Designing a nanobody against a KilA-N domain

The target is a KilA-N DNA-binding domain-containing protein from Rhodobacterales, and the sequence used may be just one domain of it. Its site is a mostly helical surface, and the binder is a nanobody of 118 residues.

Target sequence: MSAAKFGRSVGLRDHGGFIALIEAGHVSAIRQKNPKTGRQQYWLSEEEIASFHGRFVTLTTLSNETGHHRNTLKSLLEASRVARFSQDDRDFGANFLREEAIAALQ

Starting nanobody: QVQLVESGGGLVRPGGSLRLSCAASGSIGRIYGMGWYRQAPGKQRELVARILSTGLTFYADSVKGRFTISRDNAKNAVYLQMNSLKPEDTAVYYCNALGYSFEEEDYWGQGTQVTVSS

Folding the sequences together gives this model.
Amino acid sequence: MSAAKFGRSVGLRDHGGFIALIEAGHVSAIRQKNPKTGRQQYWLSEEEIASFHGRFVTLTTLSNETGHHRNTLKSLLEASRVARFSQDDRDFGANFLREEAIAALQ
Amino acid sequence: QVQLVESGGGLVRPGGSLRLSCAASGSIGRIYGMGWYRQAPGKQRELVARILSTGLTFYADSVKGRFTISRDNAKNAVYLQMNSLKPEDTAVYYCNALGYSFEEEDYWGQGTQVTVSS
């Protein structure tokens, strides 16, 4: 699966979001150059997708796992002081460490 | 593709118990969570219970302490043990599976009726 398609499916934007997670080394992917356009493309195996879900949740994925609406989850995470996953004062969108988010929900 | 088959619904008196079963078949390696939703007439569908492949569970507040979700990995099945049933638990109960992509969240069973009435 392309990284762009997967990132959008979990509610993250392409740039500054899921692709940035790959480029910062937080998600493994196969890098390929498109021979027609010269642009870099990232591809995910099933194992790499499973690894993402094992480490992270987004508001989208957490909503489907728990049945809570997105706004309720934002409030619960804020109340427990669970911040977006970040590196060097840069976040990757509404993406959270799974263990921190789950602990905040009980 | 994943197929989900529910069973175990029925009519029961208040305070009674039922056990729902959901068997998964097909491309089951692509799912990481299974659960139960319910929908009563005129109401929105709601999550009742979820179990993830890690064993982690979630429950709606209205059923916590009364319902227990479990799984049998050898049978690729999940179960909902429903105890201390109340008339407000009357609904169609749907099995649901979470895929690694949210487009696969459309894995739903056909539903099984649970009716709690004297």
């Amino acid at each position: 699966m392309s990284a762009a398609k997967f990132g959008r499916s979990v509610g993250l934007r392409d740039h500054g979001g899921f692709i940035a997670l790959i480029e910062a080394g937080h998600v493994s992917a196969i890098r390929q150059k498109n021979p027609k356009t010269g642009r870099q493309q990232y591809w995910l195996s099933e194992e790499e997708i499973a690894s993402f879900h094992g480490r992270f949740v987004t508001l989208t994925t957490l909503s489907n796992e728990t049945g809570h609406h997105r706004n309720t989850l934002k409030s619960l995470l804020e109340a427990s002081r669970v911040a977006r996953f970040s590196q060097d004062d840069r976040d990757f969108g509404a993406n959270f460490l799974r263990e921190e988010a789950i602990a905040a929900l009980q | 593709q994943v197929q989900l088959v529910e069973s175990g619904g029925g009519l029961v008196r208040p305070g009674g118990s039922l056990r729902l079963s959901c068997a998964a078949s097909g491309s089951i390696g692509r799912i990481y969570g299974m659960g139960w939703y319910r929908q009563a007439p005129g109401k929105q569908r709601e999550l009742v219970a979820r179990i993830l492949s890690t064993g982690l569970t979630f429950y709606a507040d209205s059923v916590k302490g009364r319902f227990t979700i479990s799984r049998d990995n050898a049978k690729n099945a999940v179960y909902l043990q429903m105890n201390s049933l109340k008339p407000e638990d009357t609904a169609v109960y749907y099995c649901n599976a979470l895929g690694y992509s949210f487009e696969e969240e459309d894995y739903w069973g056909q539903g099984t009726q649970v009716t709690v009435s004297s």

Numbering runs sequentially along each chain, with no antibody scheme. All structures and binding outcomes here come from computation, and none is measured.

At the start, the nanobody's CDR2 and nearby residues cover target Asn64 to Gly67 and Ile102, CDR3 reaches the target's N-terminal region and His53, and CDR1 touches target Glu46 and Glu65. Every edit is to the nanobody. Each candidate is compared with the reference, the best design so far, and its edits carry forward only if it ranks higher.

What does Ser101→Asp + Phe102→Tyr do in CDR3? Ser101 touches target Met1, and Phe102 lies against target Val10 and Thr61.

Result: The candidate is a poorer predicted binder, with no reliable pose. The added charge, the added hydroxyl or both could be responsible.

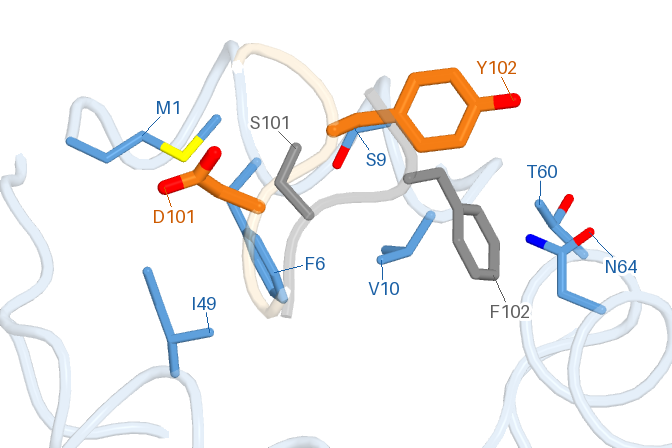
Ser101→Asp + Phe102→Tyr near target Met1, Ser9 and Val10, with old side chains in gray, new ones in orange and target residues in blue. Dashes in these pictures mark polar contacts in a single prediction; some don't hold up in repeat predictions, and the text doesn't count them.

How does Arg50→Tyr + Glu105→Thr fare? Arg50 in CDR2 hydrogen-bonds to the backbone of target Asn64, while Glu105 in CDR3 has no consistent contact.

Result: It ranks far lower, and its placement is uncertain. Losing arginine's long, charged hydrogen-bond donor is a plausible cause, though neither edit is isolated.

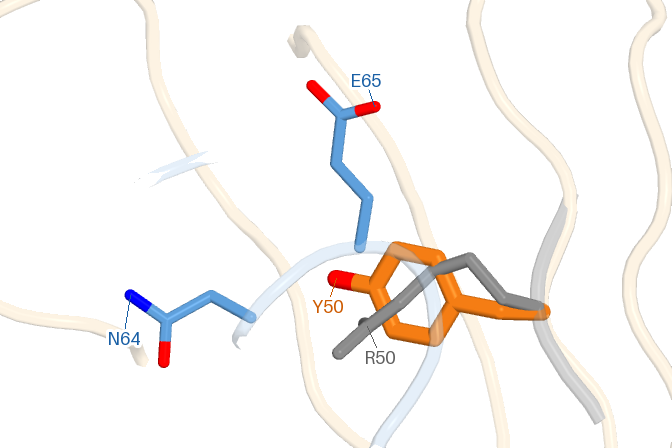
Arg50→Tyr beside target Asn64 and Glu65, overlaid on the reference pose.

What happens with Leu52→Gly? This CDR2 leucine rests against target Glu65.

Result: The edit is predicted to be strongly deleterious, leaving no dependable pose. Glycine probably uncovers the hydrocarbon part of the glutamate and may loosen the loop.

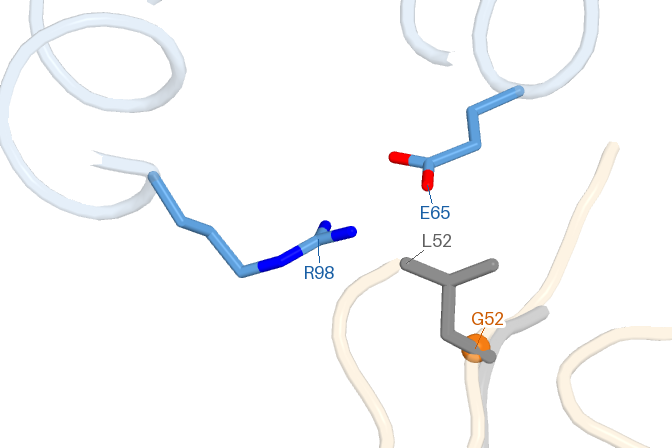
Leu52→Gly near target Glu65 and Arg98, overlaid on the reference pose.

What is the effect of Tyr100→Ser? This CDR3 tyrosine contacts target Ile49, Ala50 and His53, and its backbone hydrogen-bonds to His53.

Result: The candidate ranks lower and cannot be placed with confidence. Serine keeps a hydroxyl but is likely too small to cover what the ring does.

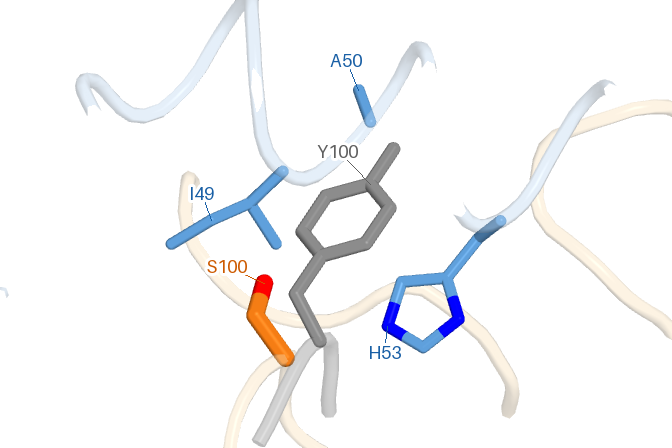
Tyr100→Ser with target Ile49, Ala50 and His53.

And Tyr100→Gly, at the same contact with target Ile49, Ala50 and His53?

Result: This is also a poorer predicted binder without a settled pose. Both replacements retain the backbone groups, which suggests that the large side chain matters.

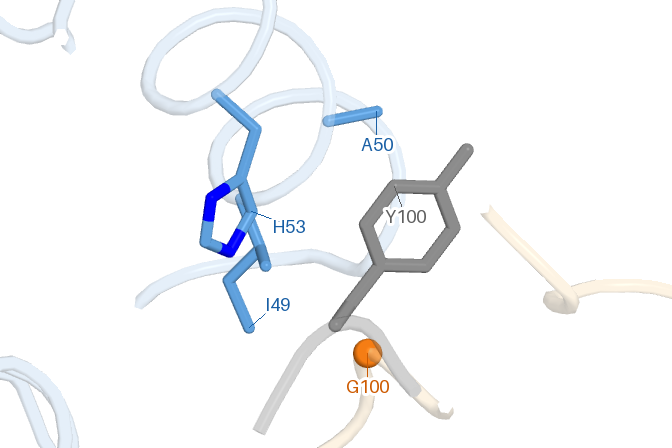
Tyr100→Gly by target Ile49, Ala50 and His53, overlaid on the reference pose.

How does Ser101→Gly + Glu105→Gln compare? Ser101 meets target Met1, and Glu105 has no regular partner.

Result: The pair is predicted to be deleterious, and the pose is unresolved. Glycine may make CDR3 too flexible, but its effect cannot be separated from the glutamine's.

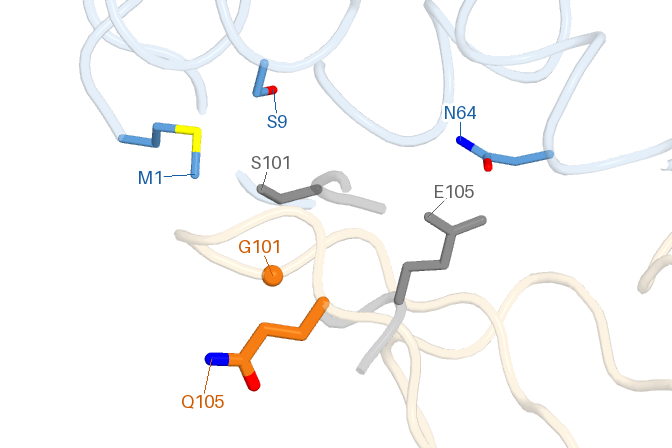
Ser101→Gly + Glu105→Gln with target Met1, Ser9 and Asn64, overlaid on the reference pose.

What follows from Thr54→Ser + Glu105→Gly? Neither the CDR2 threonine nor the CDR3 glutamate consistently touches the target.

Result: The candidate is a better predicted binder and becomes the reference. The new residues also lack lasting contacts, but nanobody Tyr32 now meets target His53. An indirect shift in the loops is possible, and neither edit can be credited alone.

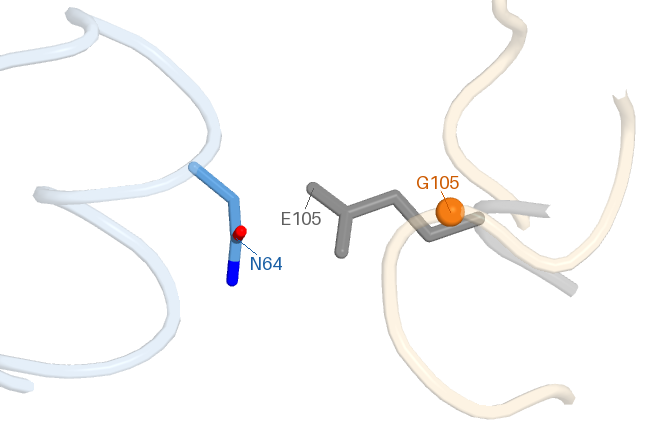
Glu105→Gly with target Asn64.

What does Ser101→Asp do by itself? In this reference, the serine only grazes target Met1.

Result: It ranks lower. Asp101 brushes target Met1 and Ile49, so the charge may sit near nonpolar groups without a compensating partner.

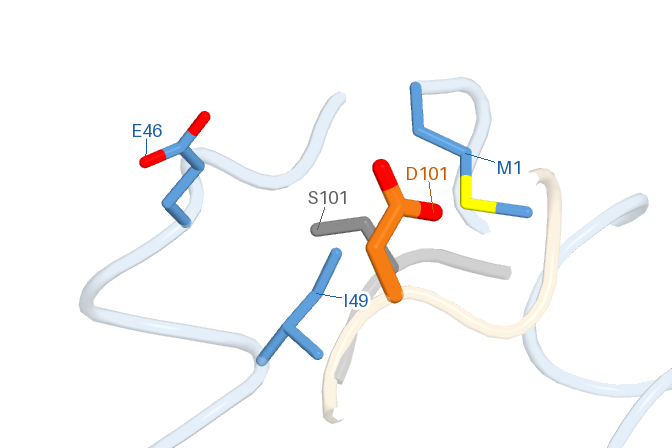
Ser101→Asp with target Met1, Glu46 and Ile49.

How does Glu104→Gln affect the design? This CDR3 glutamate makes no sustained target contact.

Result: The edit is predicted to be deleterious. Gln104 makes none either, but nanobody Arg30 loses its salt bridge to target Glu46, and nanobody Tyr32 loses a hydrogen bond to target Glu65. The negative charge may help organize the loops.

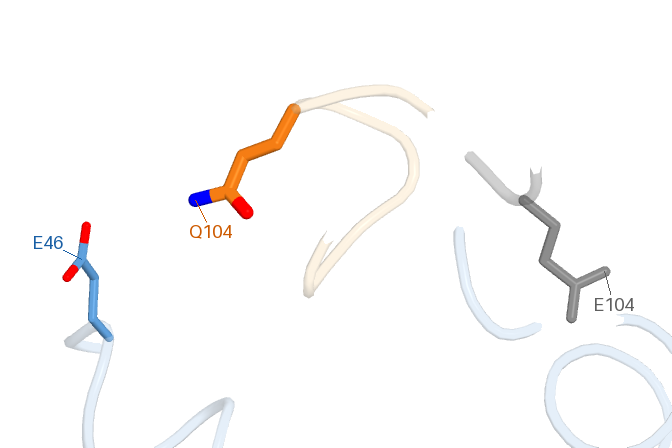
Glu104→Gln with target Glu46, the reference nanobody overlaid on the new pose.

What about Leu56→Val + Phe102→Tyr? Leu56 in CDR2 lies against target Ile102, while nanobody Phe102 has no stable contact in this reference.

Result: The candidate ranks higher and is the new reference. Val56 lightly touches target Ile102 and Gln106, and Tyr102 settles against target Ser9. Tyrosine may suit this polar neighbor, though the two edits share the outcome.

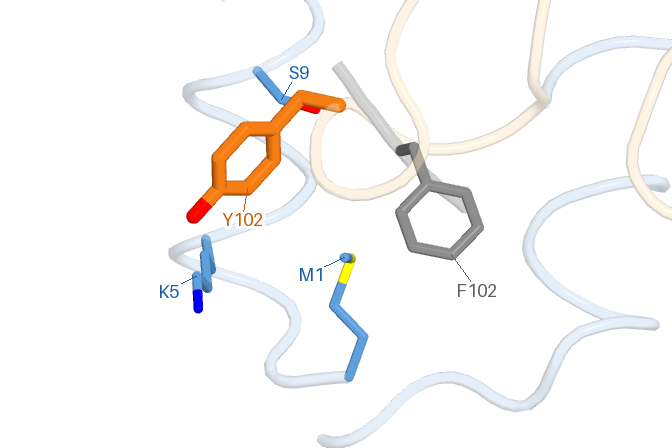
Phe102→Tyr with target Met1, Lys5 and Ser9.

How does Ser101→Asp behave with Tyr102 next door? Ser101 is in contact with target Met1.

Result: It gives a poorer predicted binder. Asp101 keeps the Met1 contact, but nanobody Tyr32 parts from target His53, hinting that the loops shift unfavorably.

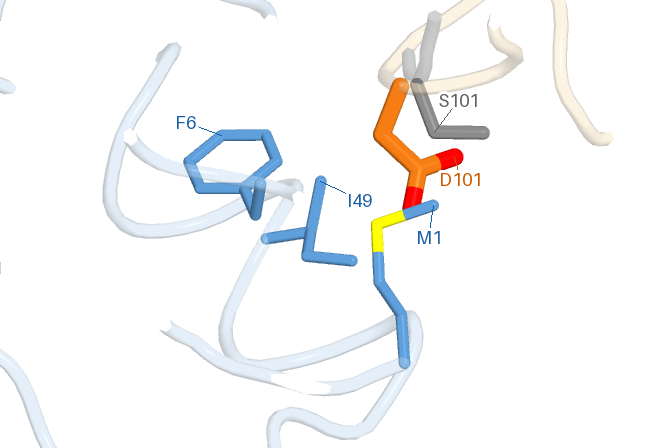
Ser101→Asp with target Met1, Phe6 and Ile49.

What comes of Phe58→Asn? This CDR2 ring sits against target Thr66 and Ile102.

Result: The candidate ranks far lower, with no trustworthy pose. A small polar amide is probably a poor substitute for a ring on this largely nonpolar patch.

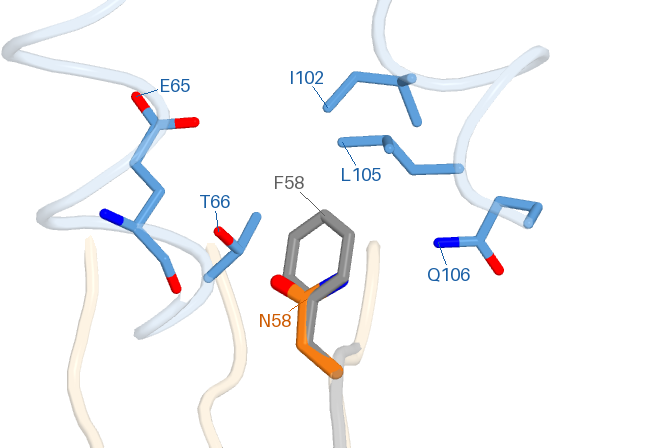
Phe58→Asn near target Glu65, Thr66 and Ile102, overlaid on the reference pose.

What does Gly99→Leu change? This CDR3 glycine has no persistent target contact.

Result: The edit is predicted to be beneficial and is carried forward. Leu99 has no such contact either, yet nanobody Tyr102 gains target Val10 and His53, and nanobody Arg50 gains target Glu65. The Arg30 salt bridge to target Glu46 disappears. Leucine may restrict CDR3 to a shape that seats Tyr102 more fully.

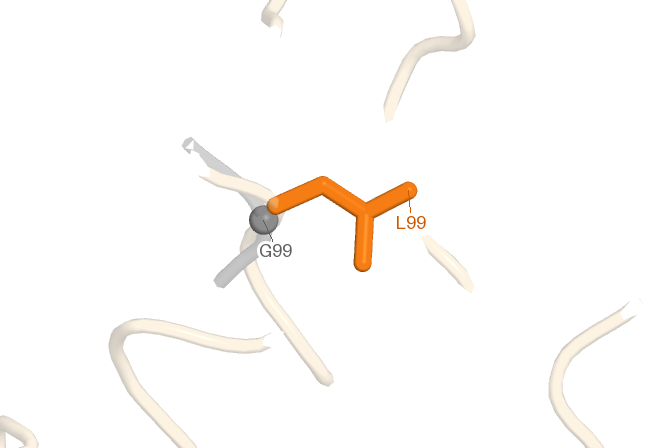
Gly99→Leu, with no target residue close enough to be drawn.

What happens on making Tyr102→Phe? The tyrosine now touches target Ser9, Val10, His53, Thr60, Thr61 and Asn64.

Result: This is a much poorer predicted binder. Phe102 loses Val10 and Thr60 while keeping the rest, and the return of the Arg30 salt bridge to target Glu46 does not make up for the change. Only a hydroxyl is removed, so that group likely helps position the ring among these mostly polar residues.

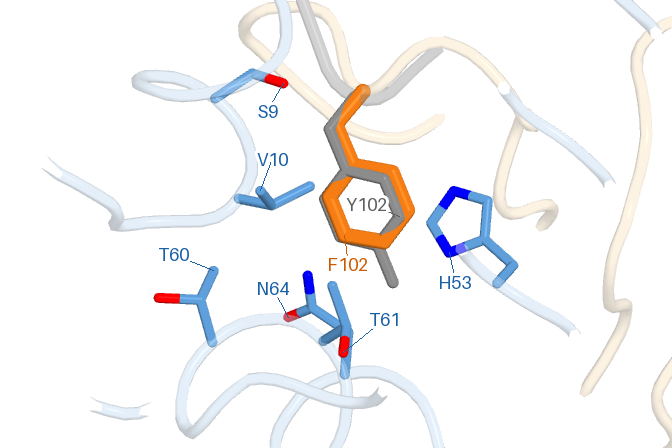
Tyr102→Phe among target Ser9, Val10, His53, Thr60, Thr61 and Asn64.

How does Ser101→Asp fare with both Leu99 and Tyr102 present? Ser101 still rests on target Met1.

Result: The candidate ranks higher and becomes the reference. Asp101 stays on Met1, and nanobody Tyr102 gains a hydrogen bond to target Asn64. Nanobody Glu103 leaves Met1 and forms a backbone hydrogen bond to target Ser9. Only Leu99 distinguishes this from the previous aspartate candidate, so the benefit seems to depend on the loop shape that leucine sets.

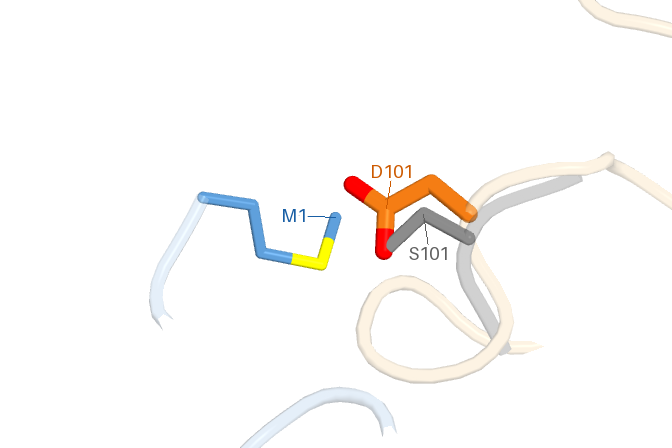
Ser101→Asp beside target Met1.

What is the effect of Arg30→Ser? In this reference, the CDR1 arginine has no steady partner on the target.

Result: The edit is predicted to be strongly deleterious. Ser30 has no partner either, and nanobody Glu103 loses its backbone hydrogen bond to target Ser9. Arginine might support the acidic CDR3, but the contacts do not fully explain so large a drop.

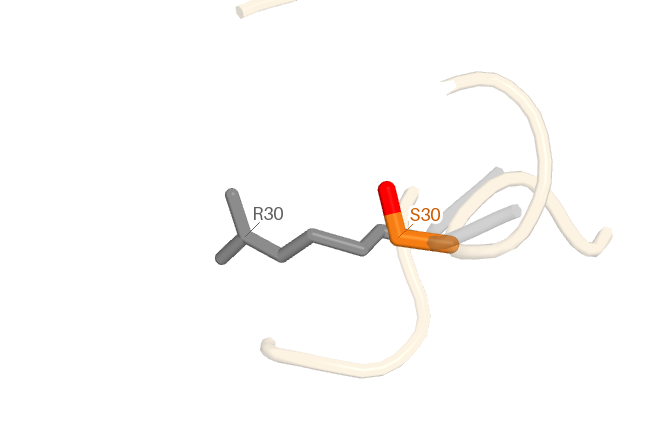
Arg30→Ser, with no target residue near enough to be drawn.

The best design overall carries Thr54→Ser + Leu56→Val + Gly99→Leu + Ser101→Asp + Phe102→Tyr + Glu105→Gly. It is a far better predicted binder than the start, and its interface is modelled with confidence.

Final nanobody: QVQLVESGGGLVRPGGSLRLSCAASGSIGRIYGMGWYRQAPGKQRELVARILSSGVTFYADSVKGRFTISRDNAKNAVYLQMNSLKPEDTAVYYCNALLYDYEEGDYWGQGTQVTVSS

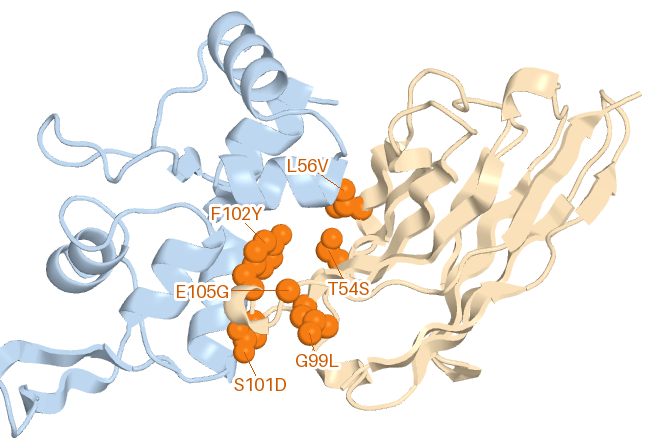
The whole final complex, with the target in pale blue, the nanobody in pale orange and side chains that differ from the start as orange spheres.

For this target, the predictions favor broad coverage of its Asn64 to Gly67 stretch. Nanobody Leu52 supplies a nonpolar side chain at target Glu65, and Phe58 a ring over target Thr66 and Ile102. Arg50 donates a hydrogen bond to the target's Asn64 backbone, though it is changed only in a pair. Nanobody Tyr32, Leu47 and Leu98 complete this patch but are never varied.

In CDR3, the predictions favor a large ring at position 100, against target Ala50 and His53, and tyrosine at 102, lying by target Ser9 and Val10 and hydrogen-bonding to Asn64. Leucine is preferred to glycine at 99, and aspartate at 101 is favored only with Leu99 and Tyr102 both present. They argue against small replacements at nanobody positions 52, 58 and 100, against removing the Tyr102 hydroxyl, and against neutralizing Arg30 or Glu104, even when those residues make no steady contact with the target.